Designing a minibinder against a DUF427 domain-containing protein

The target is a DUF427 domain-containing protein, and the sequence used here may represent just one domain of it.

Target sequence: MGNKNSRPSAKSGGASMKSASWNGATLASSDKTEVVEGNQYFPPESLKREYLEASTTTSTCPWKGQAHYYNLKVDGKVNKDAAFYYPQPKDAAKQIKDHVAFWKGVTVK

The site combines strand residues, including N39, S59, T60, K64, Y69 and F84, with loop residues such as E37, P62 and W103. It offers both hydrogen-bonding groups and nonpolar rings.

The starting binder, a helical chain of 73 residues: MSEILKKVIEILRNNAEKYLKERGYKGFNSQEFFHNVSEEVKEVFGEKDKKLANKIFDEFADEVEEEIKELLQ

Computed backbone of the complex, before any changes:
Amino acid sequence: MGNKNSRPSAKSGGASMKSASWNGATLASSDKTEVVEGNQYFPPESLKREYLEASTTTSTCPWKGQAHYYNLKVDGKVNKDAAFYYPQPKDAAKQIKDHVAFWKGVTVK
Amino acid sequence: MSEILKKVIEILRNNAEKYLKERGYKGFNSQEFFHNVSEEVKEVFGEKDKKLANKIFDEFADEVEEEIKELLQ
Repeated sequence: MGNKNSRPSAKSGGASMKSASWNGATLASSDKTEVVEGNQYFPPESLKREYLEASTTTSTCPWKGQAHYYNLKVDGKVNKDAAFYYPQPKDAAKQIKDHVAFWKGVTVK
Repeated sequence: MSEILKKVIEILRNNAEKYLKERGYKGFNSQEFFHNVSEEVKEVFGEKDKKLANKIFDEFADEVEEEIKELLQ
């Protein structure tokens, strides 16, 4: 008789698919977001990078570290600094390293 | 202490008051707040001084957090 597998891993519970959209485009979609201060942080592999343009804007948060920003560009319209991420987060925020969150009129549901 | 430090503290205080007035006590979003602070730092300080002003924020991270917590009380 062949090897009997144990039961499958625990059920995926509590996680739901989140998506971010702006100006008619889906910017990211994932069921593996992290939530911090009410923001959904999307894993980097879930991003539609064709809509992202690097910004030179940075800001510093005392406990998360330095935020870096993207502009959104969709159909010729630009939303400056509407996406942000922490490439070198402080220890308290390491779970969101390189994850991207959205604000400035981006719909996240 | 340095004039740059005094200016940085003034920017923080003014932005905290504005943030609380506009949002009340409904959830502090530190990314939004510090984005606004960083933009004002760029406007107040020229290119030469803004790196130093940002380093001062980094050095005083704990003090900045404590002041915000007090203002949210």

Helix 2 makes most of the initial contacts, helped by the binder's N29 in the preceding loop and A61 in helix 4. Every structure and binding outcome here comes from computation, with no experimental measurement behind it. Each mutant is made from, and compared with, the best design so far, called the reference. Replacements are always in the binder.

1. S to F at position 30 is predicted to impair binding. In the reference, this helix 2 serine hydrogen-bonds to target E37 and K64, and its backbone also bonds to E37. The mutant cannot be placed reliably on the target. A phenyl ring has no hydroxyl and is probably too bulky for this polar spot.

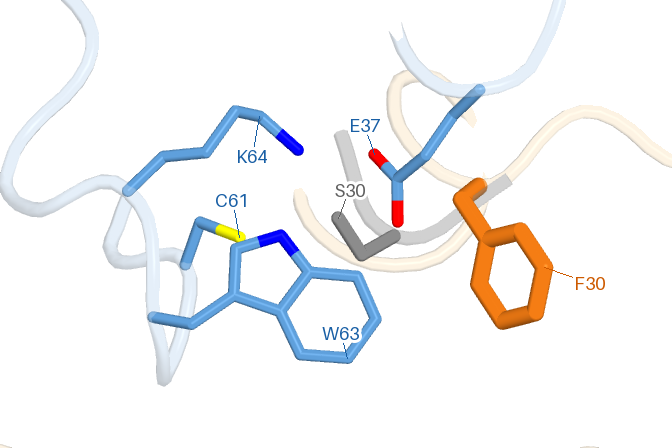
S to F at position 30, with the old side chain in gray, the new one in orange, and target E37, C61, W63 and K64 in blue. These views use one predicted model apiece and draw its polar contacts as dashes; the discussion ignores those that don't recur across predictions.

2. With F to K at position 28 and Q to F at position 31, the mutant underperforms in silico. Loop residue 28 loses its marginal contact with target E37. In helix 2, F31 lies against target Y69, F84 and W103 but cannot make the glutamine's hydrogen bond to Y69. That loss may outweigh a new contact between binder E65 and target W63, although either replacement could be responsible.

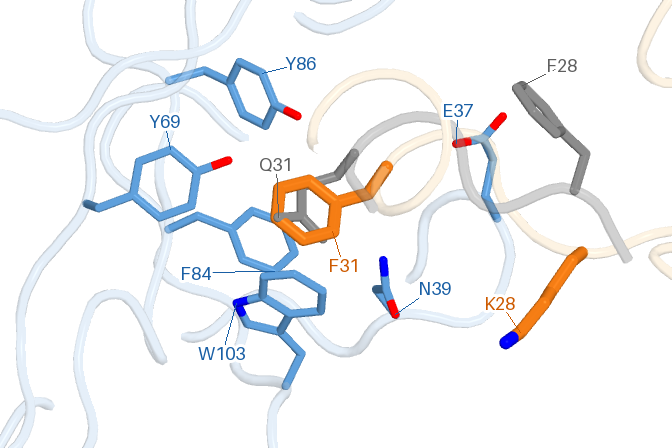
Q to F at position 31 and F to K at position 28, with target E37, Y69, F84 and W103.

3. Q to H at position 31 plus E to I at position 65 gives a poorer predicted binder. The reference's Q31 bonds to target Y69, while E65, in helix 4, only grazes target P62 and W63. No dependable bound structure emerges, so the contacts cannot tell us which replacement matters.

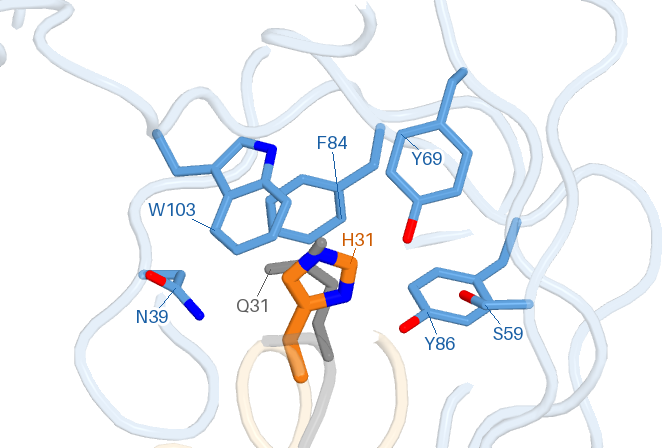
Q to H at position 31, with target Y69, F84, Y86 and W103.

4. E to F at position 32 and H to I at position 35 are together predicted to be very damaging. Both original helix 2 residues rest against target W103, and H35 also touches target Y69 and hydrogen-bonds to D81. The mutant's placement is uncertain, but isoleucine offers neither a flat ring nor a polar group, which may be part of the cost.

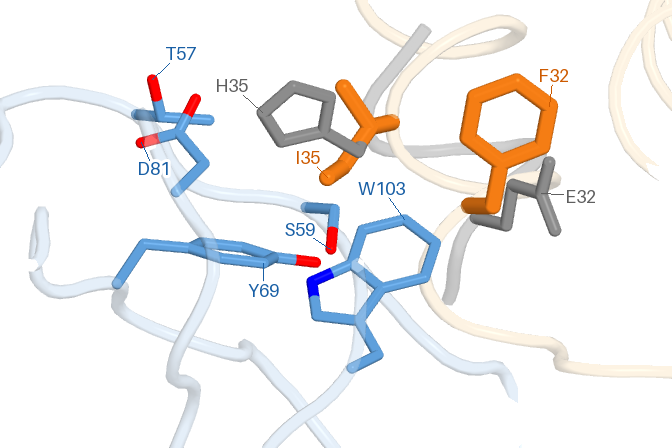
H to I at position 35 and E to F at position 32, with target Y69, D81 and W103.

5. K to M at position 42 leaves predicted affinity essentially unchanged. This helix 2 lysine only brushes target T57 and T58, and methionine makes no lasting contact, so little is lost or gained. The starting design remains the reference.

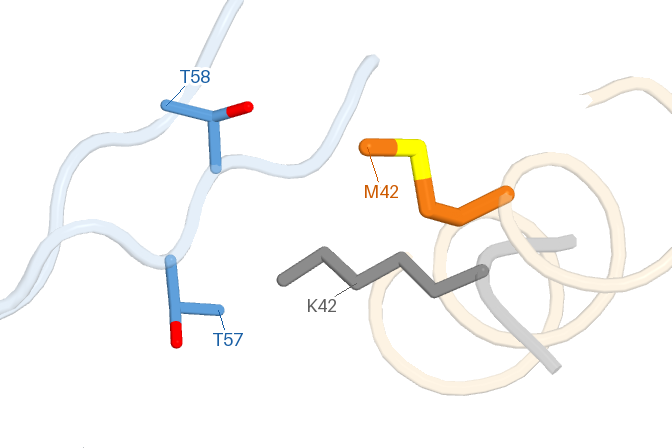
K to M at position 42, with target T57 and T58.

6. For S to K at position 30, predicted affinity falls sharply. Lysine might seem a good partner for target E37, but the serine also bonds to target K64, whose charge would repel it. With no reliable complex to inspect, the simplest inference covering both lysine and phenylalanine is that this position needs a small side chain.

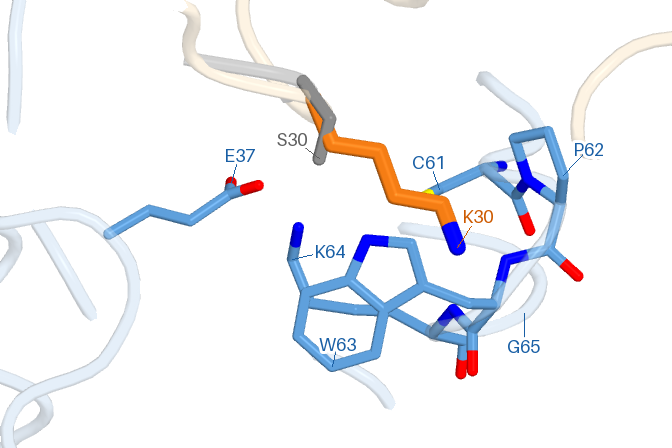
S to K at position 30, overlaid on the reference's pose, with target E37, W63 and K64.

7. Combining Q to Y at position 31 with E to Q at position 39 gives a much poorer predicted binder. Neutralizing E39 in helix 2 should ease its repulsion from target D81. Tyrosine, however, may be too large for the glutamine's place among target Y69, F84 and W103. This is tentative, because the mutant has no well-defined binding mode.

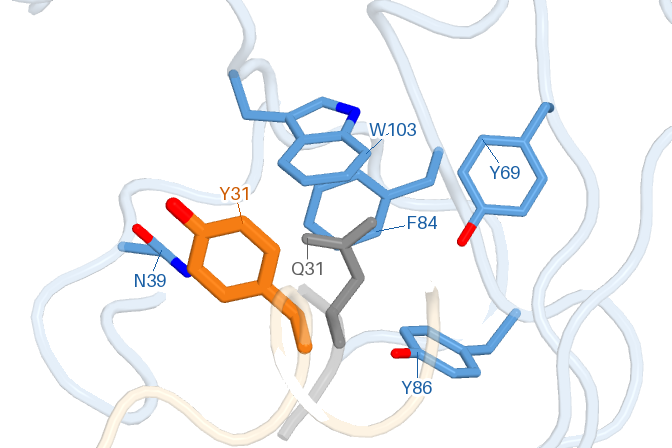
Q to Y at position 31, with target N39, Y69, F84 and W103.

8. F to K at position 28 with Q to Y at position 31 is predicted to impair binding. Its position on the target is unresolved, so the fate of the bond to target Y69 is unknown. Every mutant with a six-membered ring at position 31 has now underperformed, which suggests a size limit, though each carries a second replacement.

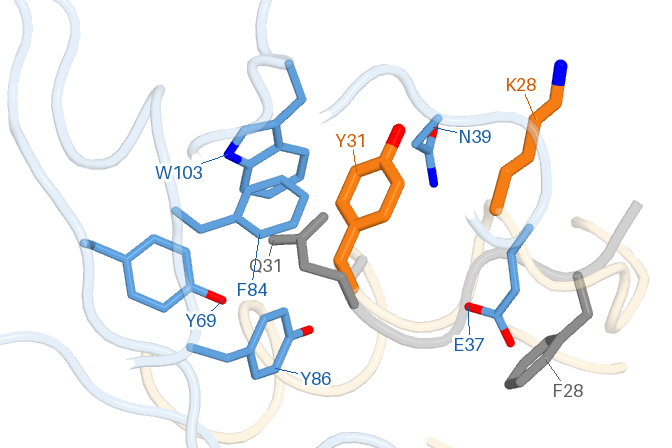
Q to Y at position 31 and F to K at position 28, with target E37, Y69, F84 and W103.

9. The mutant with N to I at position 29 and F to L at position 34 underperforms badly in silico. In the reference, N29 hydrogen-bonds to target N39, and F34 in helix 2 covers target T60, C61 and P62. No trustworthy complex is obtained. Losing the polar group, the broad ring, or both could explain the result.

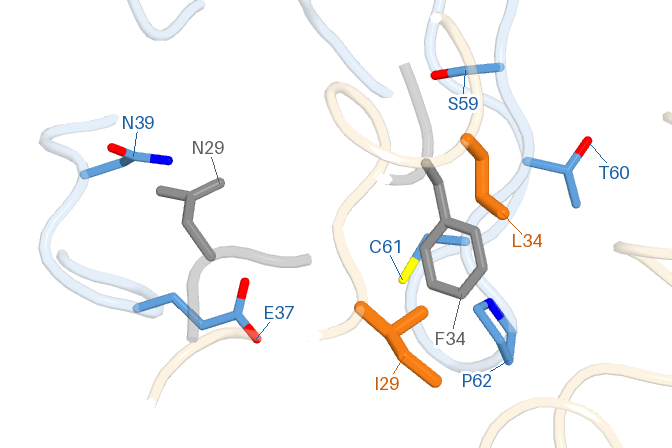
F to L at position 34 and N to I at position 29, overlaid on the reference's pose, with target N39, T60, C61 and P62.

10. N to D at position 29 with S to L at position 38 is predicted to improve binding. D29 keeps the hydrogen bond to target N39, despite lying near the like-charged target E37. In helix 2, L38 gives up the serine's bond to the target T58 backbone but still rests on S59. Binder F28, S30 and F34 all gain contact with target W63, so the benefit may come from a snugger overall fit. Both replacements enter the reference.

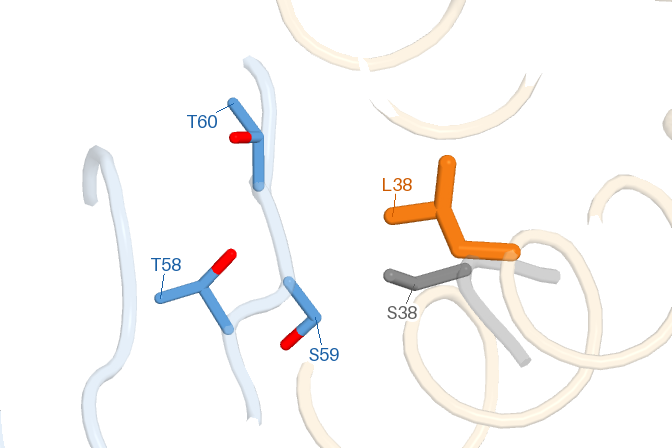
S to L at position 38, with target T58, S59 and T60.

11. With Q to H at position 31 and F to Y at position 34, the mutant outperforms the reference in silico. H31 keeps the hydrogen bond to target Y69 and nestles against Y69, F84 and W103, as suits a compact polar ring. Y34 holds target C61 and P62 but leaves T60 and W63. Binder S30 now hydrogen-bonds to target W63, while the packing of F28 and S30 against that ring disappears. Both replacements are carried forward. Histidine also appears in mutant 3, so its value may depend on the surrounding sequence, or I65 may have been the liability there.

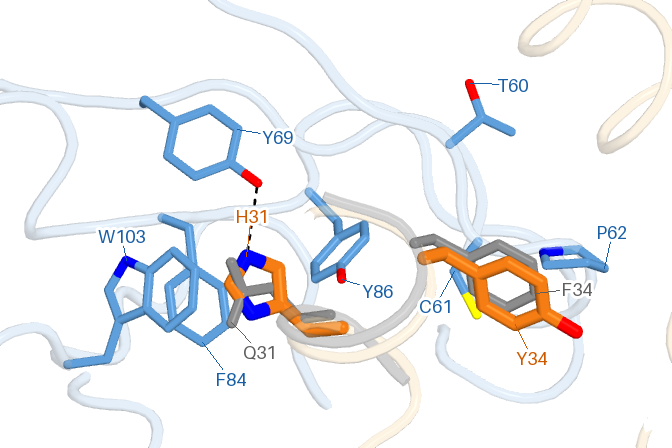
Q to H at position 31 and F to Y at position 34, with target C61, P62, Y69, F84 and W103.

12. S to N at position 30 plus F to L at position 57 makes predicted affinity fall steeply. The reference serine bonds to target E37, W63 and K64, and F57 in helix 3 leans on target T60 and P62. The mutant finds no convincing placement. Even asparagine may be too large at position 30, though the missing ring at position 57 could also contribute.

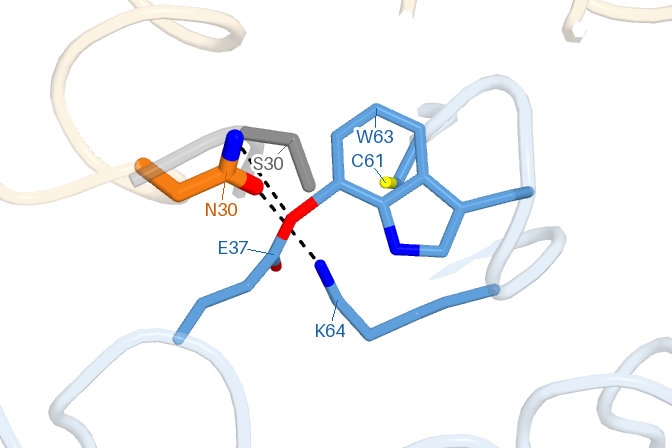
S to N at position 30, with target E37, C61, W63 and K64.

13. Y to F at position 34 and L to K at position 38 are jointly predicted to be highly damaging. F34 touches target P62 but no longer C61, while K38 stays on target S59 and bonds to the T58 backbone. Elsewhere, binder K50 loses its bond to that backbone, and binder N54 loses its bonds to target T60. Since earlier references accommodate F34, the lysine is the likelier culprit, but it is not tested alone.

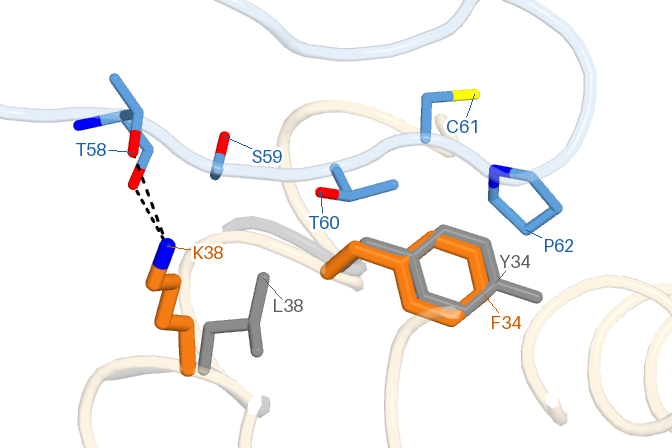
Y to F at position 34 and L to K at position 38, with target T58, S59, T60, C61 and P62.

14. K to E at position 42 gives a better predicted binder. Neither side chain holds a persistent contact with the target, and binder K50 even loses its bond to the target T58 backbone. The contacts therefore do not explain the gain, and a longer-range charge effect is only a possibility. E42 joins the reference.

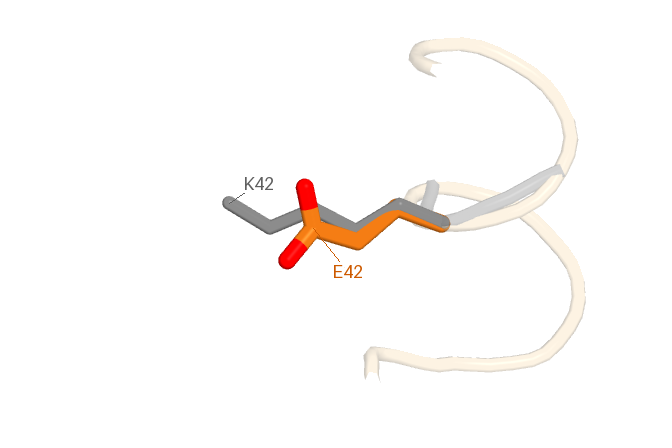
K to E at position 42, with no target residue near enough to draw.

15. N to Y at position 54 is predicted to impair binding severely. The helix 3 asparagine sits against target S59 and T60 and hydrogen-bonds to both the backbone and side chain of T60. Tyrosine keeps none of this, presumably because its long ring cannot stand in for a short amide. Binder D58 also loses its salt bridge and backbone bond with target K90, and binder V64 leaves target P62. A new bond from binder E65 to target W63 does not compensate.

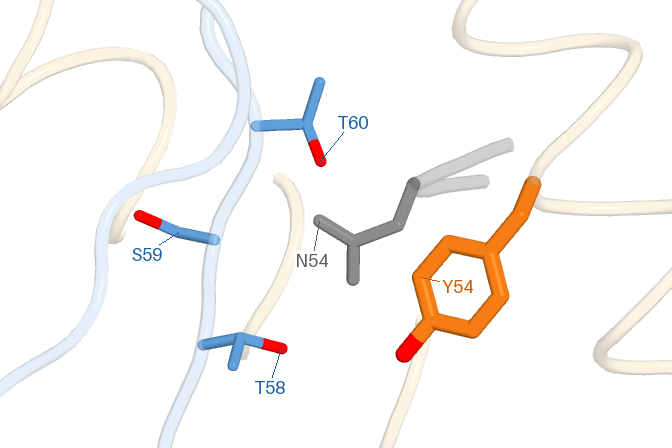
N to Y at position 54, with target T58, S59 and T60.

16. Pairing L to I at position 20 with N to Y at position 54 gives a far poorer predicted binder. Position 20, in helix 1, has no regular target contact before or after. Y54 again disengages, binder D58 parts from target K90, and binder F57 leaves target T60. Binder E65 also approaches the like-charged target E37. Given mutant 15, the tyrosine probably accounts for the drop.

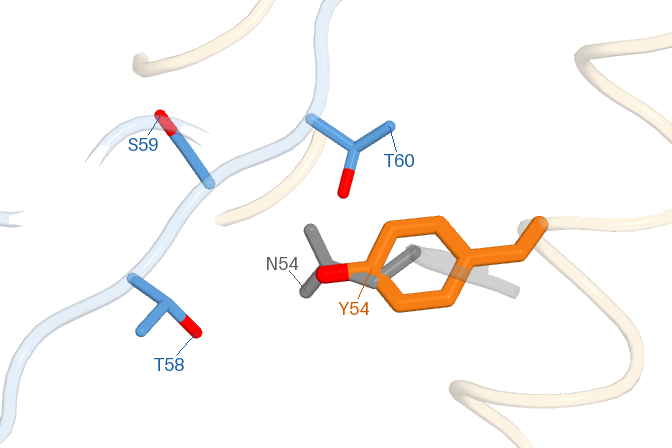
Target T58, S59 and T60 beside the N to Y replacement at position 54.

17. With K to F at position 7 and N to Y at position 54, predicted affinity falls far below that of the reference. K7, in helix 1, does not engage the target, and the mutant cannot be positioned with confidence. Loss of the asparagine's bonds to target T60 is again the likely cause.

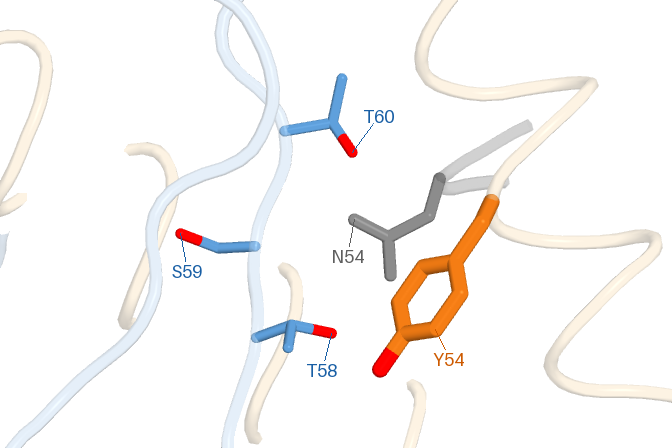
The N to Y replacement at position 54, shown with target T58, S59 and T60.

The best design overall is mutant 14, which differs from the start by D29, H31, Y34, L38 and E42. It is a far better predicted binder than the starting design, and its interface is modelled with confidence.

Final sequence: MSEILKKVIEILRNNAEKYLKERGYKGFDSHEFYHNVLEEVEEVFGEKDKKLANKIFDEFADEVEEEIKELLQ

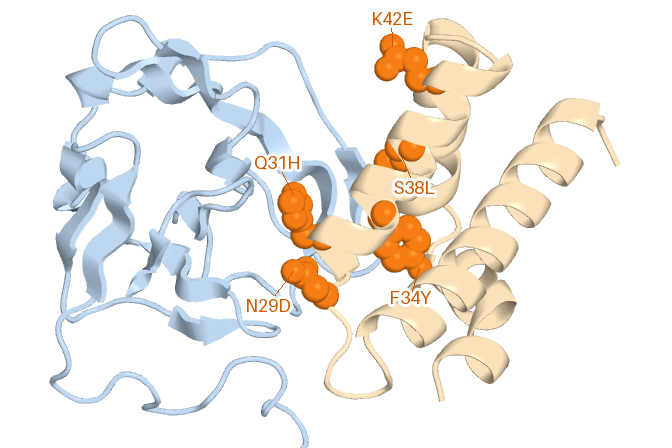
The whole final complex, with the target in pale blue, the binder in pale orange, and side chains that differ from the start as orange spheres.

For this target, the predictions favor compact hydrogen-bonding side chains at the polar anchor points. The clearest cases, each supported by a single replacement, are serine at position 30, facing target E37, W63 and K64, and asparagine at position 54, facing target T60. Paired replacements support aspartate at 29 beside target N39, histidine at 31 among target Y69, F84 and W103, tyrosine at 34 over target C61 and P62, and leucine at 38 on target S59. Glutamate is favored at 42 without a direct contact.

Around these positions, the modelled interface places binder E32 and H35 on target W103, binder F57 on target T60, binder D58 against target K90, and helix 4 over target P62, although their individual contributions are not isolated. The predictions argue against bulky residues at 30 and 54. Less certainly, they also disfavor six-membered rings at 31, lysine at 38, and aliphatic residues in place of the rings at 34, 35 and 57.